Stepwise changes to an antibody Fv against TusB

An arginine sat in a loop of the target, right after an aspartate, offering a binder both a long stem to lie against and a charged tip that could donate hydrogen bonds. The target was TusB, a sulfurtransferase complex subunit from Gammaproteobacteria, and the binder was an antibody Fv. All structures and binding effects described here were predicted by computation, and none was measured.

Target sequence: MQLHILNSSASLSRCQSSISDTDSIILIEDAVVLSTSILQKVSASIAVFALNDDLARRGINPPDRIKALSFSEFVDLCADHTQCLSW

Starting design: VH: QVQLVQSGAEVKKPGASVKVSCKASGYNMRTHYIEWVRQAPRQGLEWMGEILQLFSSLRLNQKFKDRVTMTRDTSTSTVYMELSSLRSEDTAVYYCARLDNQYGFLYWGQGTLVTVSS VL: DIVMTQTPLSLSVTPGQPASISCRSSQSVVDSDGLNFLYWYLHKPGQPPQLLIYEASNRLSGVPDRFSGSGSGTDFTLKISRVEAEDVGVYYCMQSMNKPLTFGGGTKVEIK

In silico complex, binder last:
Amino acid sequence: MQLHILNSSASLSRCQSSISDTDSIILIEDAVVLSTSILQKVSASIAVFALNDDLARRGINPPDRIKALSFSEFVDLCADHTQCLSW
Amino acid sequence: QVQLVQSGAEVKKPGASVKVSCKASGYNMRTHYIEWVRQAPRQGLEWMGEILQLFSSLRLNQKFKDRVTMTRDTSTSTVYMELSSLRSEDTAVYYCARLDNQYGFLYWGQGTLVTVSS
Amino acid sequence: DIVMTQTPLSLSVTPGQPASISCRSSQSVVDSDGLNFLYWYLHKPGQPPQLLIYEASNRLSGVPDRFSGSGSGTDFTLKISRVEAEDVGVYYCMQSMNKPLTFGGGTKVEIK
Repeated sequence: MQLHILNSSASLSRCQSSISDTDSIILIEDAVVLSTSILQKVSASIAVFALNDDLARRGINPPDRIKALSFSEFVDLCADHTQCLSW
Repeated sequence: QVQLVQSGAEVKKPGASVKVSCKASGYNMRTHYIEWVRQAPRQGLEWMGEILQLFSSLRLNQKFKDRVTMTRDTSTSTVYMELSSLRSEDTAVYYCARLDNQYGFLYWGQGTLVTVSS
Repeated sequence: DIVMTQTPLSLSVTPGQPASISCRSSQSVVDSDGLNFLYWYLHKPGQPPQLLIYEASNRLSGVPDRFSGSGSGTDFTLKISRVEAEDVGVYYCMQSMNKPLTFGGGTKVEIK
């Protein structure tokens, strides 16, 4: 189970072929703009999160399906996965 | 295979509490919401709330907020729903289900009948 | 809360004849991308609900093509082109646009 950390609006296209159905995604930094569209672009089995501070700084309200995480929750998410990959 | 297996049927008296378990397999339960839905006789389906196991993040239907507790056991991939101060109208089949991004409630537990009678 | 209103409350259908079930939401369940957070389920006693249609119009793999969903925004329809004995049960619409997640009141379909 891998956690994919996306930090820009282009990150999804770079990682998409590497995502398996057991993986998770977190949106940080500029990638939080993807929160309005990403659920239609990835498998329904993939959990998607976003960093709350990055959403708030950009005035973005994510869909209910995307939980906004505190930084401490982001650390816990990383610890729940066998590997974390930045894109 | 995604699978949700619930605890067995229960008979309770008014004023008691009931705790229903839902054990997940075939996916990472910790990063997905588990939803609780019930159906009383002669009534439709009713969403009770949800838990995201990794963070113990809860959202509860306002109707049940004072009587429902949801908890988890991370070591057994199990979540629990506890309904307190039971009334006869709480007689229902209680389901756990996984809410998917695209498919809604695709995977359901087998259901747990809770009967509240004097 | 988004109220989901289904009509009719029950249908008694001659085998092989069509059935149509309406679901109306009190608020829009379509997002800015045109995605409808609207689902149709069939519930038979003793079994968990079965997903038939997701996102208003998409048939789940394995669901017979006699089932079709249509509509957008607030008005939705489930059609069964030819009702068969296995289609008996209670049909529910459900929205996942907002919490609480809410279901319609159900439509009981029977064979006469």

Binder residues are marked heavy or light and numbered sequentially along each chain, not by an antibody scheme. At the start, heavy CDR-H1 and CDR-H2 covered target F49, K67 and an acidic helix bearing E73 and D80. Heavy CDR-H3 lay against target L39, A44 and that arginine, R65, while light L35 touched target Q40. A script chose the replacements, applying each step to the running best.

Step 1 was heavy N101->L in CDR-H3. The asparagine had rested against target L39 and A44 and hydrogen-bonded to the I46 backbone. The interface was predicted to be less stable afterward, so the starting design remained the running best. Leucine touched target L39, V48 and R65 and bonded to R65 through its backbone, but the I46 bond was gone. A hydrocarbon side chain cannot satisfy a backbone polar group, which probably outweighed the new packing.

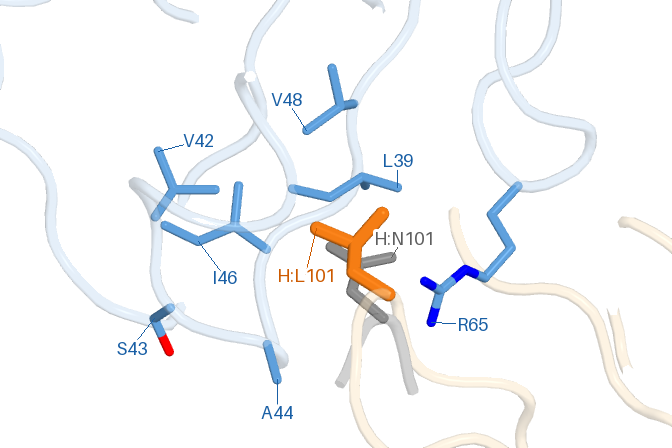
Heavy N101->L near target L39, A44, I46 and R65, with the old side chain gray, the new one orange and target residues blue. Throughout, dashed lines are the polar contacts of just the one model drawn; the text follows the consensus of the predictions, so the two can differ.

Step 2 was heavy S57->K in CDR-H2, where serine had touched and hydrogen-bonded to target K67. Predicted affinity went up, and this became the running best. The lysine formed a salt bridge with target E73, suggesting that a long, positive side chain suited this end of the acidic helix. CDR-H1 may have helped too: heavy Y27 now met target S45, and heavy N28 bonded to the backbone of target D21 and S45, although heavy R30 and F55 lost some packing.

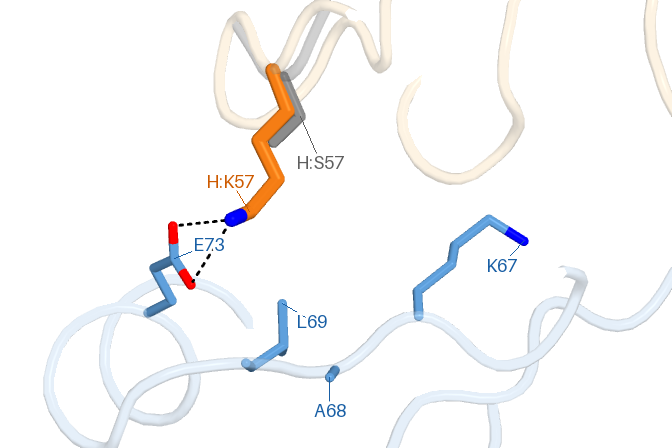
Heavy S57->K with target K67, A68, L69 and E73.

Step 3 was heavy T31->Y, at a CDR-H1 threonine that had leaned on target F49. The binder ended up binding about as well as before in the prediction, and the replacement was not kept. Tyrosine still met target F49, reached L77, D80 and H81, and hydrogen-bonded to D80. However, heavy Y27 and N28 lost their newly gained contacts, with N28 bonding to the target T22 backbone instead. The gains and losses plausibly cancelled.

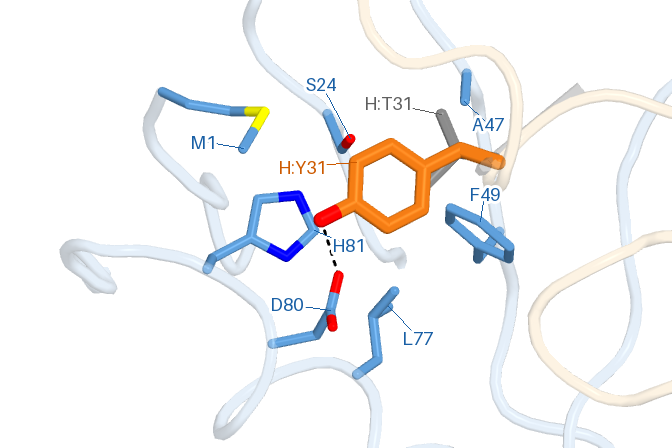
Heavy T31->Y with target F49, L77, D80 and H81.

Step 4 combined heavy N28->K + heavy R30->Y + heavy N101->F. Heavy N28 had bonded to the backbone of target D21 and S45, heavy R30 had paired with target D80, and heavy N101 had fitted among target L39, A44, I46 and R65. The computed effect was strongly unfavorable for binding, and the set was dropped. No reliable bound arrangement emerged, so there were no new contacts to read. Removing several polar anchors was a likely cause, but no single replacement could be blamed.

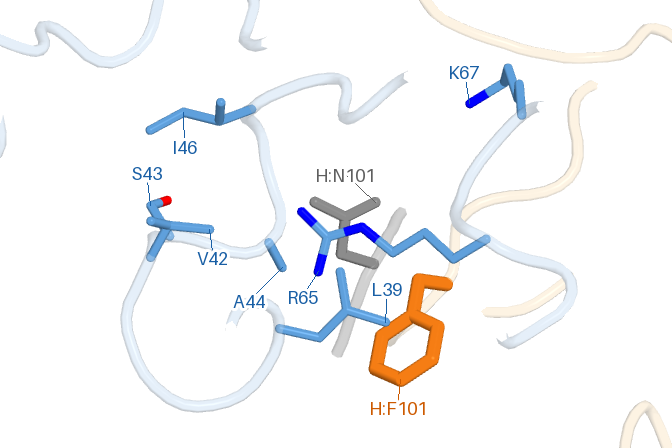
Heavy N101->F with target L39, A44, I46 and R65.

Step 5 was heavy Y27->I + heavy R30->F + heavy Q102->F. The tyrosine had lain against target T22 and S45, the arginine had paired with D80, and the CDR-H3 glutamine had only grazed L39, Q40, A44 and R65. The bottom line was much poorer predicted binding, and the running best stood. Again the binder could not be placed with confidence. This step and the previous one both removed heavy R30, which hinted that its salt bridge mattered without isolating it.

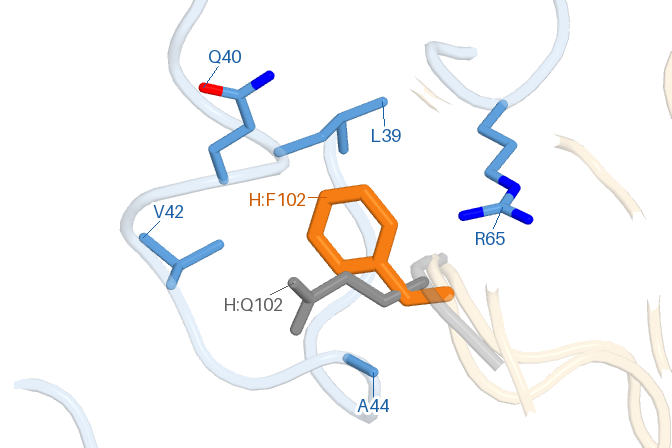
Heavy Q102->F with target L39, Q40, A44 and R65.

Step 6 was heavy L54->R, at a CDR-H2 leucine that had nestled against target L77 and D80. The modelled interface came out less stable, so leucine stayed. Arginine made a salt bridge with target D80 but gave up L77, while heavy Y27 lost target T22 and S45 and heavy N28 lost its bond to target D21. An exposed charge pair must compete with water, and this one apparently did not repay those losses.

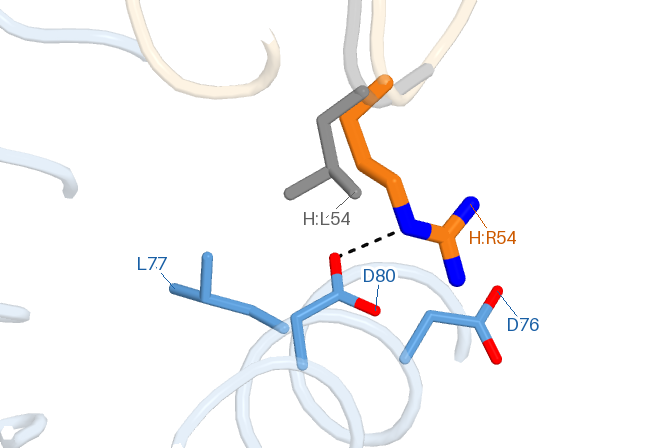
Heavy L54->R with target D76, L77 and D80.

Step 7 joined heavy Y33->D + heavy D100->F + light D33->Q. Heavy Y33 in CDR-H1 had lain against target K67, the backbone of heavy D100 in CDR-H3 had bonded to target R65, and light D33 in CDR-L1 had brushed target T36 and S37. Predicted affinity fell sharply, and nothing was carried forward. Without a trustworthy model of the complex, contacts could not show which replacement was responsible.

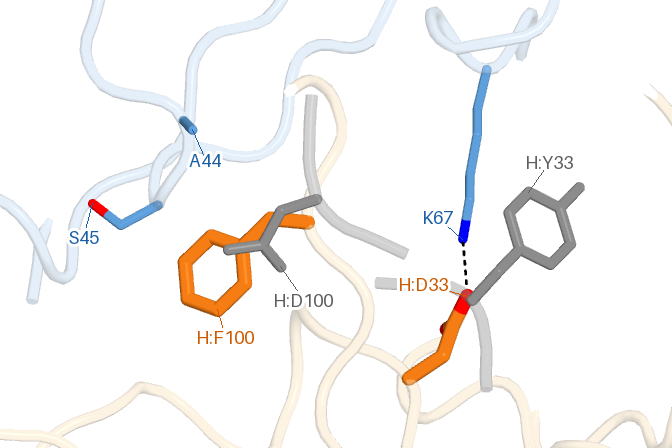
Heavy D100->F + heavy Y33->D with target A44, S45 and K67.

Step 8 took heavy Y33->D alone, removing the ring beside target K67. The binder was predicted to end up binding far worse, so tyrosine was retained. Its placement was again uncertain, and this replacement alone was enough to produce a loss like that of step 7. Aspartate might seem a natural partner for lysine, but lysine also has a long hydrocarbon stem, and the ring's broad surface probably mattered more than an opposite charge.

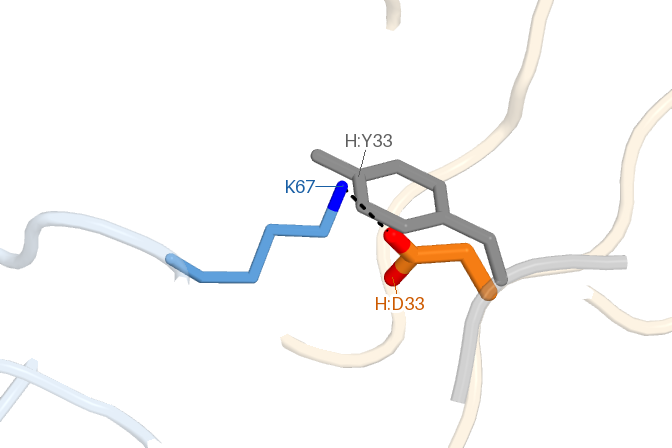
Heavy Y33->D with target K67.

Step 9 was light F37->Y, at a CDR-L1 phenylalanine with no consistent target contact. The computed effect was strongly favorable for binding, making this the running best. Tyrosine settled against target R65. Heavy Q102 gained hydrogen bonds to the backbone of target L39 and V42, heavy K57 bonded to the target A68 backbone, and heavy E50 no longer sat close to the like-charged target D64. The added hydroxyl had no evident hydrogen bond to the target, so the benefit may have come from a better seating of the whole Fv.

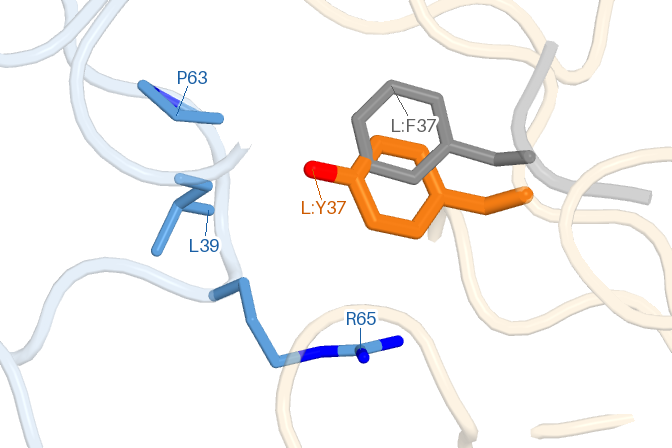
Light F37->Y with target L39, P63 and R65.

Step 10 applied heavy L54->R to the new running best, in which leucine still touched target L77 and D80. The upshot was much poorer predicted binding, and the replacement was discarded. Arginine now formed salt bridges with target D76 and D80, yet L77 was again abandoned, and heavy Y27 and N28 lost the same contacts as in step 6. The repetition suggested that leucine's fit also helped keep CDR-H1 in place.

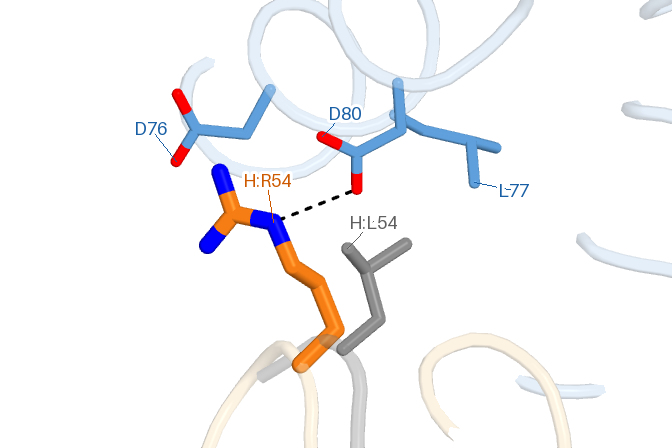
Heavy L54->R beside target D76, L77 and D80.

Step 11 was heavy G104->D, at a CDR-H3 glycine just within reach of target R65. The interface was predicted to be about as stable as before, and glycine was kept. Aspartate formed a salt bridge with target R65, but heavy Q102 lost its bonds to the backbone of target L39 and V42. One polar interaction seemed to have been bought at the price of others.

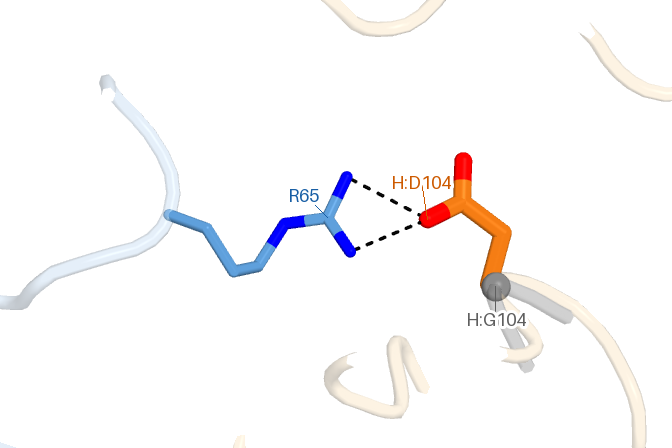
Heavy G104->D with target R65.

Step 12 was heavy L54->D + heavy D100->A + light S96->G. The leucine had covered target L77 and D80, the aspartate had touched A44 and bonded to R65 through its backbone, and the CDR-L3 serine had hydrogen-bonded to R65. Expected affinity dropped steeply, leaving the running best unchanged. Heavy D54 found no lasting partner, heavy A100 and light G96 only skimmed the target, and heavy Y27 and N28 again lost contacts. A negative charge facing an acidic helix was a reasonable suspect, though this step could not separate the replacements.

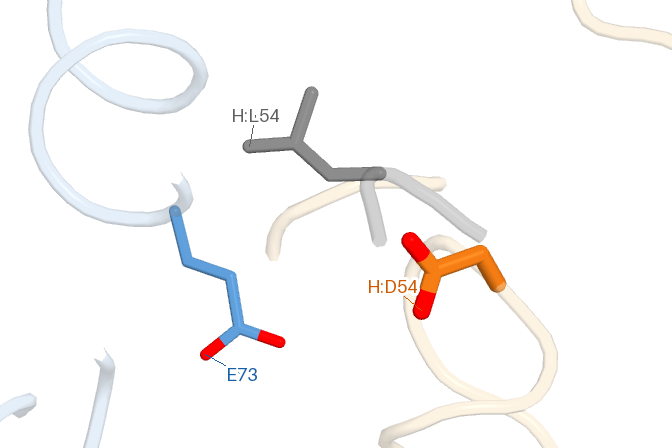
Heavy L54->D with target E73, the old binder laid onto the new pose.

Step 13 was light D31->E in CDR-L1. The aspartate had rested on target P63 and bonded to the D64 backbone. In the prediction the binder ended up binding worse, so aspartate stayed. Glutamate made the same contacts, which therefore did not explain the result. Across the interface, heavy Y27 and N28 lost contacts while N28 picked up target M1, so the longer side chain may have shifted the binder.

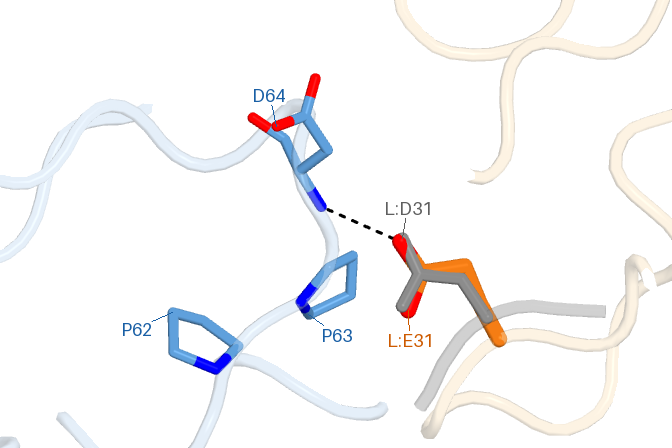
Light D31->E with target P62, P63 and D64.

Step 14 was light D33->N, at an aspartate that by now lay against target T36 and P63. The modelled effect was unfavorable for binding, and it was not adopted. Asparagine bonded to the target T36 backbone but no longer packed there or on P63. Light D31 also left target P63, and heavy K57 and Q102 lost their bonds to target A68 and V42. These scattered losses probably outweighed the new bond.

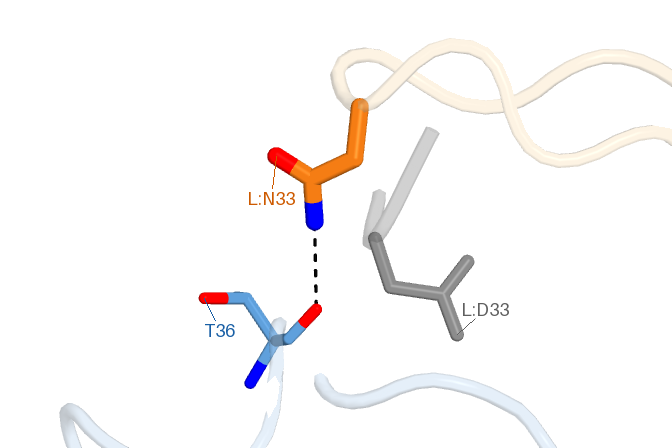
Light D33->N with target T36, the old binder laid onto the new pose.

Step 15 was heavy Y103->M + light S96->G + light M97->L. The CDR-H3 tyrosine had touched target A44, while in CDR-L3 the serine had bonded to R65 and the methionine had grazed D64. The bottom line was improved predicted binding, and the set entered the running best. Heavy M103 kept the contact with target A44, light G96 bonded to target R65 through its backbone, and light L97 remained peripheral. Heavy Q102 gained packing on target L39 but lost V42 and A44, and light K99 came near the like-charged target R65. These mixed changes did not clearly explain the gain, and no replacement could be credited alone.

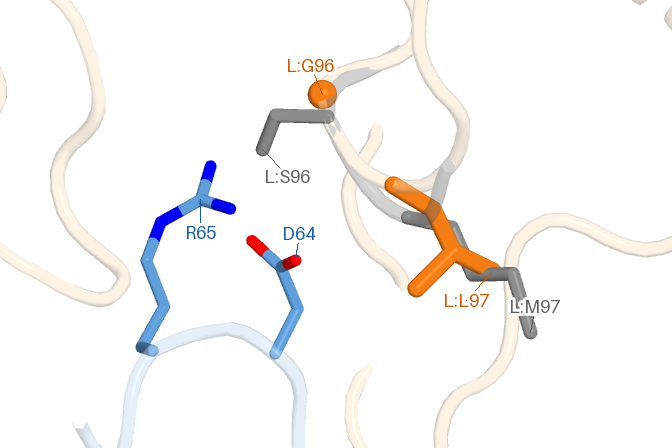
Light S96->G + light M97->L with target D64 and R65.

That design was the best overall, carrying heavy S57->K + heavy Y103->M + light F37->Y + light S96->G + light M97->L. It was predicted to bind far better than the start, with a confidently modelled interface.

Final design: VH: QVQLVQSGAEVKKPGASVKVSCKASGYNMRTHYIEWVRQAPRQGLEWMGEILQLFSKLRLNQKFKDRVTMTRDTSTSTVYMELSSLRSEDTAVYYCARLDNQMGFLYWGQGTLVTVSS VL: DIVMTQTPLSLSVTPGQPASISCRSSQSVVDSDGLNYLYWYLHKPGQPPQLLIYEASNRLSGVPDRFSGSGSGTDFTLKISRVEAEDVGVYYCMQGLNKPLTFGGGTKVEIK

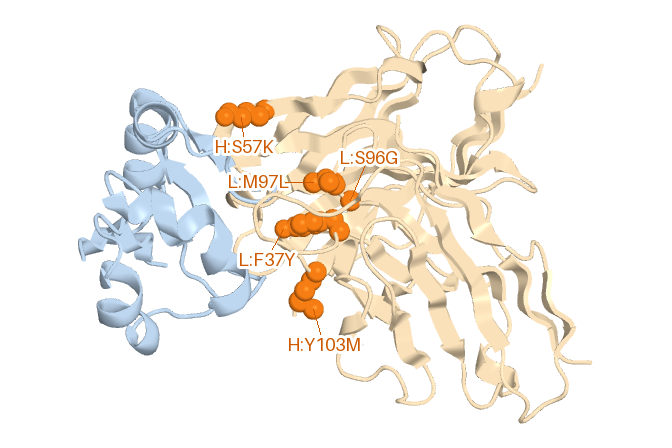
The whole final complex, with the target pale blue, the binder pale orange and side chains that differ from the start as orange spheres.

Taken together, the predictions favored surrounding target R65 with packing and neutral hydrogen bonds, from heavy L99 and N101 and light Y37, Y39 and G96. Tyrosine at light 37 gave the largest predicted gain, whereas an added salt bridge to that arginine gave none. They also favored positive side chains at heavy 30, 57 and 59, facing target D80, E73 and D64, although only position 57 was changed alone. Between these charge pairs, they preferred an aromatic ring at heavy 33 against target K67 and leucine at heavy 54 against target L77. Short polar side chains at heavy 28, heavy 101 and light 31 suited the target's exposed backbone, and aspartate was preferred to asparagine at light 33.

The predictions argued against charge at heavy 54, aspartate at heavy 33, hydrophobic side chains at heavy 101 and a longer acid at light 31. They also warned against gaining a local contact while loosening heavy Y27 and N28 from the target loops around T22 and S45, since no step that did so improved predicted binding.